User: What surface does this minibinder cover on its target, a transposase domain-containing protein from Amblyomma americanum?

Target sequence, possibly a single domain: MNTLEQHSRALNLEIHGVQSCPGENLLSKVNEVAEKIKLPAVTQQEVNDLHRLPAKGSKIPIILVRFANKGTRDEWLRNRNELRADEKCCIYLNENLTKRNRQLLQRAKTWADDHGFRFAWYRHGRIYVRKESGETAYLIKDECDLDKIVT

Starting binder: SIVDLFDKLSDEQLQKGMDSSDKPMTARQYSIANMVQDELDRNGMPPKELLDKIENKAGGNKKKKAAIKRMMKLDSDNDMVLQLARHLAALNQ

Predicted starting complex, target first:
């Protein structure tokens, strides 16, 4: 059974808020963000794909970055709080879920509804369920982890 | 706190946030979205849990509860964070 992964989305990052302009150099734009999050500039060889996503209306088109290395992508997400230091900063970083993780998250959400759990969510490549606010969050790596939770 | 800030929103400000849903995010809205993400990360909670806390504070305020219910139906946690930021950006404007 093939896992439906859309272009190794675990390596993908969405960059929001970078205004587009004619003739723009996307790698240069990405590296302006790298500086803001205090990470080294990335080279063309470290980026497997780099393009704008289509946008509706007047919305700023998202820059999609596919890193060659998951470690680099994870560093960017970990450092995104550096963007908060500049109140005038309009840049926002977000995760892009793989098809497999989207399916597992949906299964976890269904499981949560069926078992009286209020929360099922995805964060930094991991899926969690929690019954009530302030209680234990259970890490869900596969469907078997759901079966292990005593309800 | 984000909960207290949302509670300060008037009905007019709530509508402003809703009306901006299909417009480009402003710098202020993104800055607030980054603040929301930081609070969620520090507390290890999803946006839905933050929205639950906001709803509890709202008590019987029907317009706040309706806005919260609408946000909870969004397709992704990121959409919840961005829409929450749109509402909060209307505060004091």
């Amino acid at each position: 059974m093939n896992t439906l992964e859309q272009h190794s989305r675990a390596l993908n990052l969405e960059i929001h808020g970078v205004q587009s302009c004619p003739g723009e150099n996307l790698l240069s734009k990405v590296n302006e963000v790298a500086e803001k999050i205090k990470l080294p500039a990335v080279t063309q060889q470290e980026v497997n794909d780099l393009h704008r996503l289509p946008a509706k209306g007047s919305k700023i088109p998202i820059i999609l970055v596919r890193f060659a290395n998951k470690g680099t992508r994870d560093e960017w997400l970990r450092n995104r709080n550096e963007l908060r230091a500049d109140e005038k900063c309009c840049i926002y970083l977000n995760e892009n879920l793989t098809k497999r993780n989207r399916q597992l998250l949906q299964r976890a959400k269904t499981w949560a509804d069926d078992h009286g759990f209020r929360f099922a969510w995805y964060r930094h490549g991991r899926i969690y369920v929690r019954k009530e606010s302030g209680e234990t969050a259970y890490l869900i790596k596969d469907e078997c982890d759901l079966d292990k939770i005593v309800t | 706190s984000i909960v207290d800030l949302f509670d300060k929103l008037s009905d007019e400000q709530l509508q402003k946030g809703m009306d901006s849903s299909d417009k480009p995010m402003t710098a202020r809205q993104y800055s607030i979205a980054n603040m929301v993400q930081d609070e969620l990360d520090r507390n290890g909670m999803p946006p839905k849990e933050l929205l639950d806390k906001i709803e509890n504070k709202a008590g019987g305020n029907k317009k706040k509860k309706a806005a919260i219910k609408r946000m909870m139906k969004l397709d992704s946690d990121n959409d919840m964070v961005l829409q929450l930021a749109r509402h909060l950006a209307a505060l004091n404007q």

Advisor: It covers strands bearing the target's Y92, F119 and W121, nearby loops, and basic residues including R84, R123 and R130. All structures and outcomes here come from computation, without experimental testing.

User: The first trial is P46→G. This binder loop proline packs against the target's F119 and W121. What happens?

Advisor: The change is predicted to be helpful, and this design becomes the current lead. Glycine only grazes W121, so added contact cannot explain it; the loop may benefit from flexibility or reduced bulk.

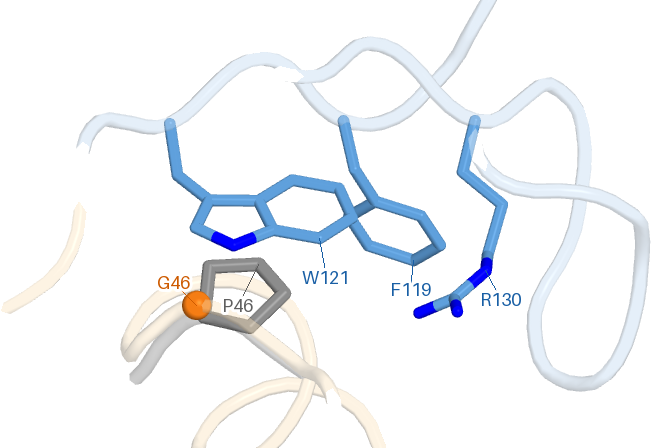
P46→G near target F119, W121 and R130, with the old side chain gray, the new orange and target residues blue. Throughout, dashed lines are the polar contacts of just the one model drawn; the description keeps to bonds found in a majority of the models.

User: What about S31→Q with Q37→D, in helix 3? Serine brushes target E87 and C89; glutamine packs on target Y92 and hydrogen-bonds to R123.

Advisor: The pair is predicted to be harmless but no improvement, so neither is kept. Binder Q31 hydrogen-bonds to the target's E87 backbone, while D37 hydrogen-bonds to Y92 and forms a salt bridge with R123. These may merely replace comparable interactions.

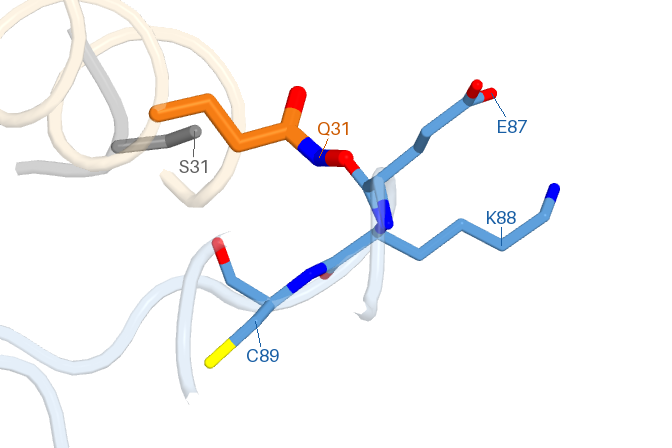
S31→Q beside target E87, K88 and C89.

User: And D22→G, at a binder loop position without steady target contact?

Advisor: The predicted effect is neutral, leaving the current lead in place. Glycine makes no steady contact either, so this side chain probably matters little.

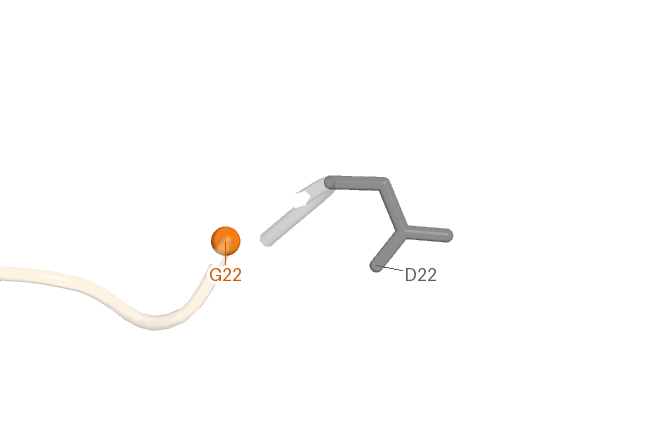
D22→G, with no target residue close enough to draw.

User: How does G46→E fare, where glycine skims target W121?

Advisor: It is predicted to be very harmful and is dropped. The binder has no reliable placement. Since glycine also beats proline, space here may be tight.

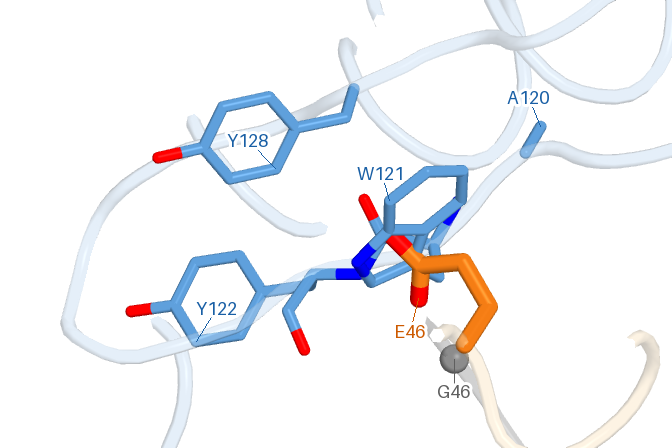
G46→E overlaid on the current lead's pose, near target A120, W121, Y122 and Y128.

User: Next come N34→Y and L82→F. Asparagine touches target L83 and hydrogen-bonds to the I91 backbone; leucine, in helix 6, rests on target Y92.

Advisor: Together they are predicted to be helpful, and both join G46 in the current lead. Binder Y34 packs against target R80, R84 and Y92 and hydrogen-bonds to the L93 backbone, while binder F82 touches H16 and Y92. The rings plausibly enclose Y92 more fully, though neither can be credited separately.

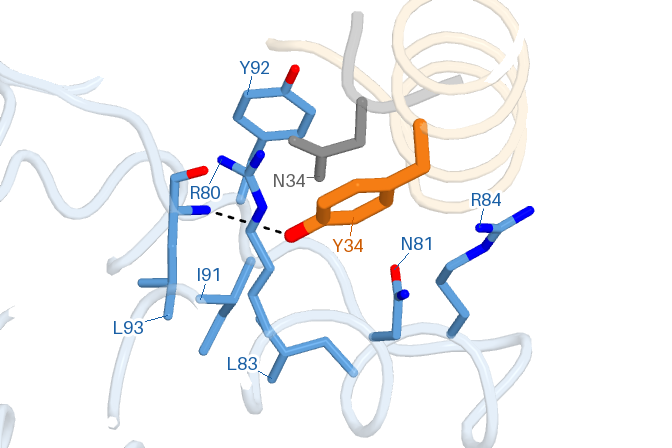
N34→Y among target R80, R84, Y92 and L93.

User: What of D41→W with K53→P? Aspartate forms a salt bridge with target R123 and hydrogen-bonds to H124; lysine hydrogen-bonds to target S133.

Advisor: This combination is predicted to be severely harmful and is discarded. No dependable binding arrangement emerges. Tryptophan removes a charge pair and proline could disrupt helix 4, so either might be responsible.

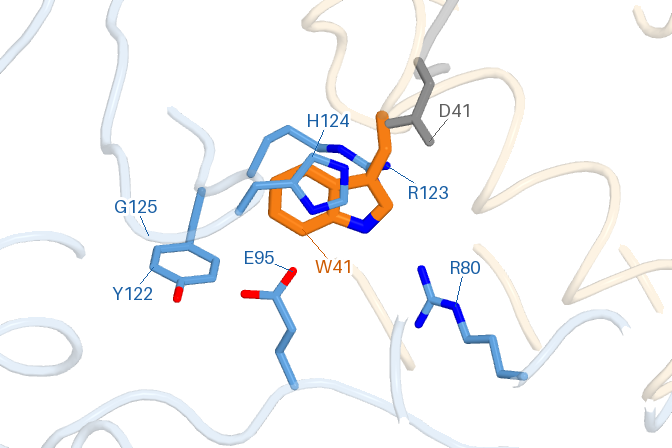
D41→W overlaid on the current lead's pose, near target R80, R123 and H124.

User: And Y30→L? This helix 3 tyrosine lies against target H16, G17, C90 and Y92.

Advisor: Leucine is predicted to be harmful, so tyrosine stays. It retains C90 and Y92 and reaches R84, but loses H16 and G17. A broad ring apparently spans this patch better.

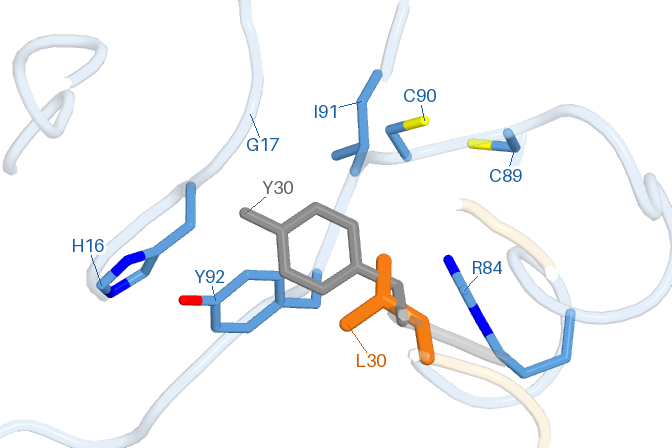
Y30→L near target H16, G17, R84, C90 and Y92.

User: What does D77→E do? The binder's aspartate forms a salt bridge with target K109.

Advisor: It is predicted to be harmless, without enough benefit to keep. Glutamate leaves K109, packs on target W121 and Y122, and hydrogen-bonds to the Y122 backbone, seemingly an even trade.

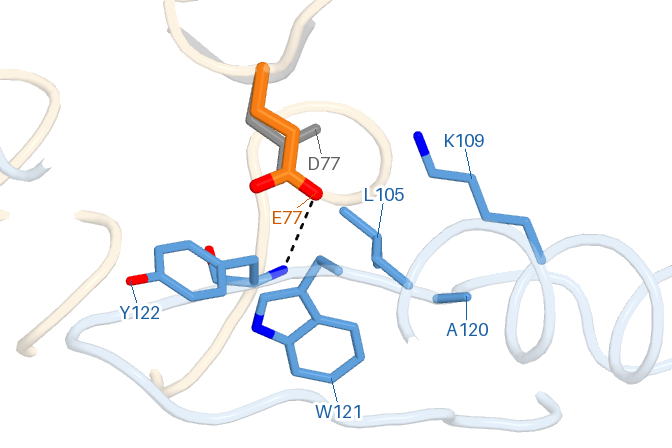
D77→E near target K109, W121 and Y122.

User: How about A27→L, where alanine sits against target K88 and C90?

Advisor: The prediction is strongly harmful, and alanine remains. Leucine touches only C90, and binder Q37 loses its hydrogen bond to target Y92. The extra bulk probably shifts helix 3.

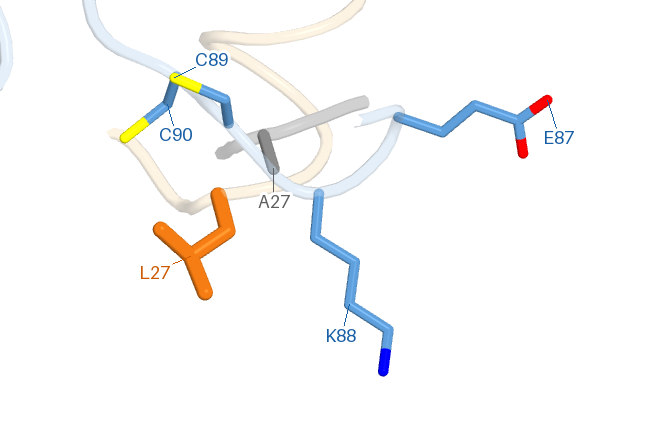
A27→L beside target K88 and C90.

User: Suppose D77→N comes with F82→Q. The old residues contact target K109, and H16 and Y92, respectively.

Advisor: Predicted to be very harmful, the pair is rejected. Asparagine only brushes target W121 and Y122, and glutamine scarcely reaches H16 and Y92. Because glutamate at 77 gives up K109 harmlessly, the lost ring is the likelier cause, though this trial doesn't isolate it.

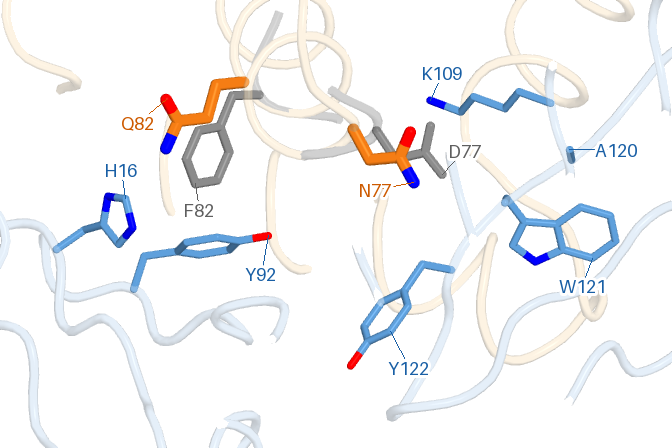
D77→N and F82→Q near target H16, Y92, K109, W121 and Y122.

User: What about P24→L with F82→Y? Proline packs on target S58 and I60, phenylalanine on H16 and Y92.

Advisor: These are predicted to be highly harmful together, and neither is retained. Leucine just grazes target Q19 and I60. Tyrosine keeps Y92 but loses H16, as does binder Y30. Either leucine's bulk or the added hydroxyl might disturb the fit.

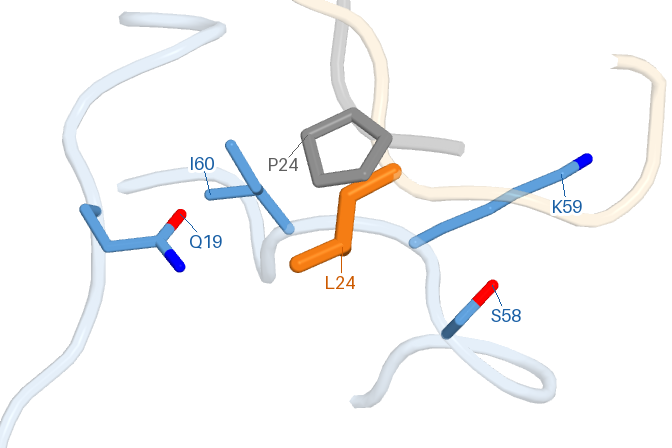
P24→L near target Q19, S58, K59 and I60.

User: And D41→F alone, replacing the partner of target R123 and H124?

Advisor: That is predicted to be harmful, so aspartate stays. Phenylalanine packs on R123 but loses the salt bridge and hydrogen bond. Like the tryptophan trial, this suggests that rings substitute poorly for the charge.

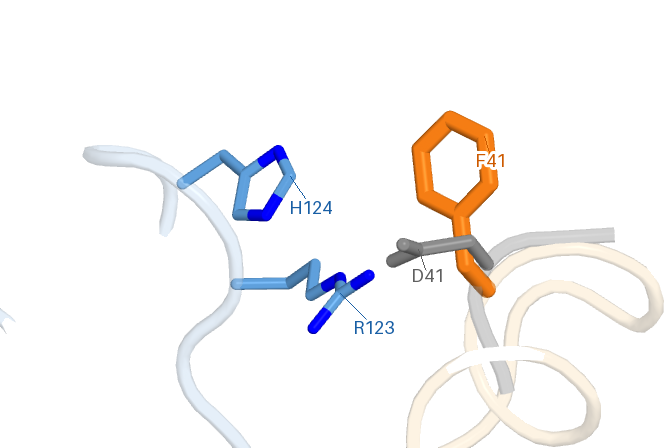
D41→F beside target R123 and H124.

User: How does E49→W do? This helix 4 glutamate packs on target F119, R130 and S133, forming a salt bridge with R130 and a hydrogen bond with S133.

Advisor: Tryptophan is predicted to be very harmful and is set aside. It keeps F119 and the S133 bond but loses R130, which also loses its bond to the binder's G44 backbone. The site seems to need an acid that fits against R130.

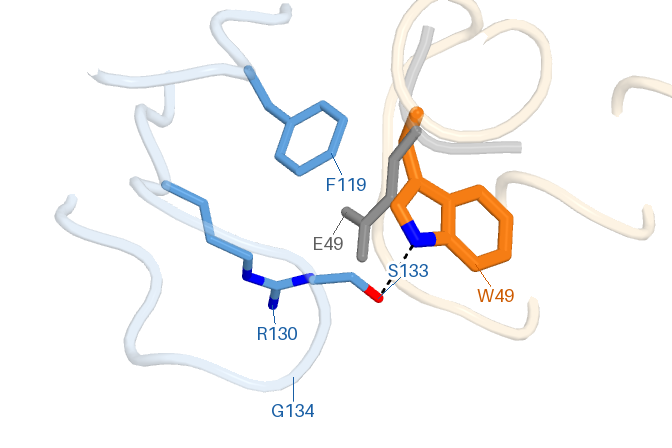
E49→W near target F119, R130 and S133.

User: Then what about E49→D, at that same site?

Advisor: It too is predicted to be very harmful, so glutamate remains. The salt bridge and S133 bond survive, but packing on R130 disappears, as does binder Q37's bond to target Y92. Charge alone appears insufficient; glutamate's reach may matter, though these small differences hardly explain so large a drop.

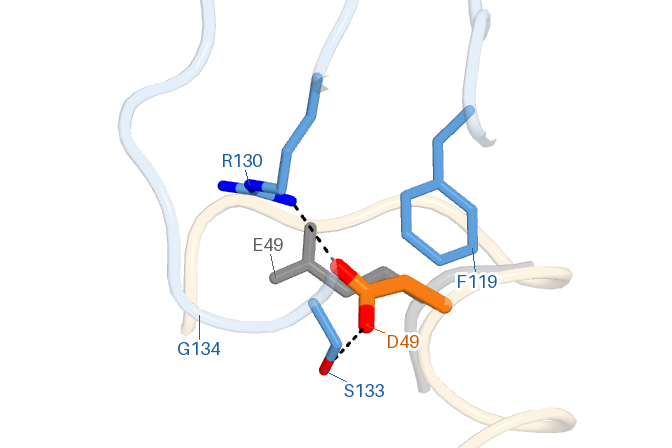
E49→D near target F119, R130 and S133.

User: And M25→D, where the binder's loop methionine has no steady target contact?

Advisor: The change is predicted to be harmful and is not adopted. Aspartate gains a salt bridge with target K59, but binder P24 loses contact with target I60. The new pairing may pull the loop out of position.

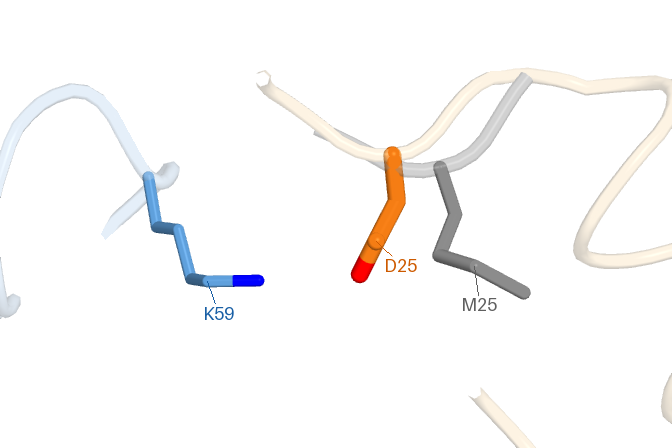
M25→D beside target K59.

User: What happens with P24→A, replacing the proline against target S58 and I60?

Advisor: Alanine is predicted to be harmless but no better, and the current lead stands. It keeps I60 and loses S58, suggesting that a small side chain suffices.

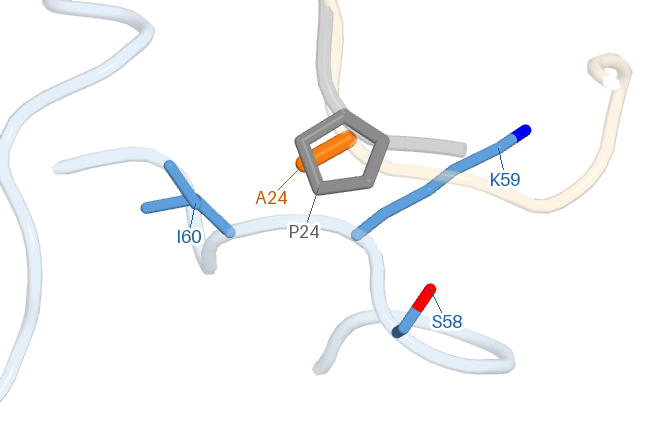
P24→A near target S58, K59 and I60.

User: Which design is best overall?

Advisor: The one carrying P46→G, N34→Y and L82→F. It is predicted to be far better than the start, with a confidently modelled interface.

Final binder: SIVDLFDKLSDEQLQKGMDSSDKPMTARQYSIAYMVQDELDRNGMGPKELLDKIENKAGGNKKKKAAIKRMMKLDSDNDMVFQLARHLAALNQ

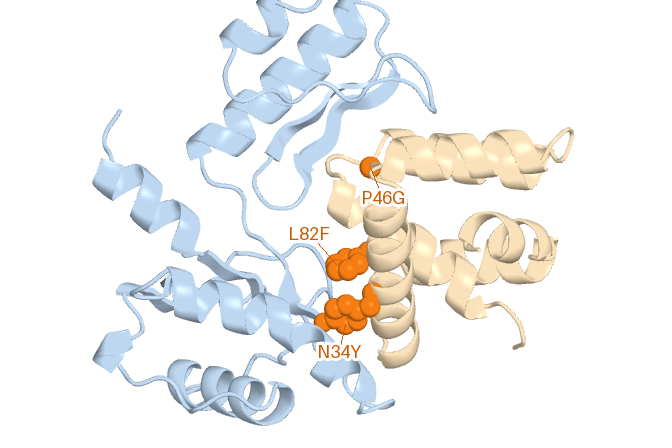
The final complex, target pale blue and binder pale orange, with changed side chains as orange spheres.

User: So what does this target want from a binder?

Advisor: The predictions favor aromatic packing around the target's Y92: binder Y30 and F82 bridge it to H16, while Y34 also reaches R80 and R84. The support for Y34 and F82 is joint. They also favor acids facing the target's arginines, with binder D41 at R123 and a full-length glutamate at 49 against R130.

Small residues suit binder positions 27 and 46, alanine and glycine respectively. Position 24 accepts proline or alanine, 77 either acid, and 22 glycine.

The predictions argue against enlarging 27 or 46, trading the ring at 30 for leucine, putting aromatics at 41 or 49, and shortening 49. Glutamine or tyrosine at 82 and proline at 53 are suspect, though seen only alongside other changes. An extra salt bridge, as at 25, may not repay the packing it disturbs.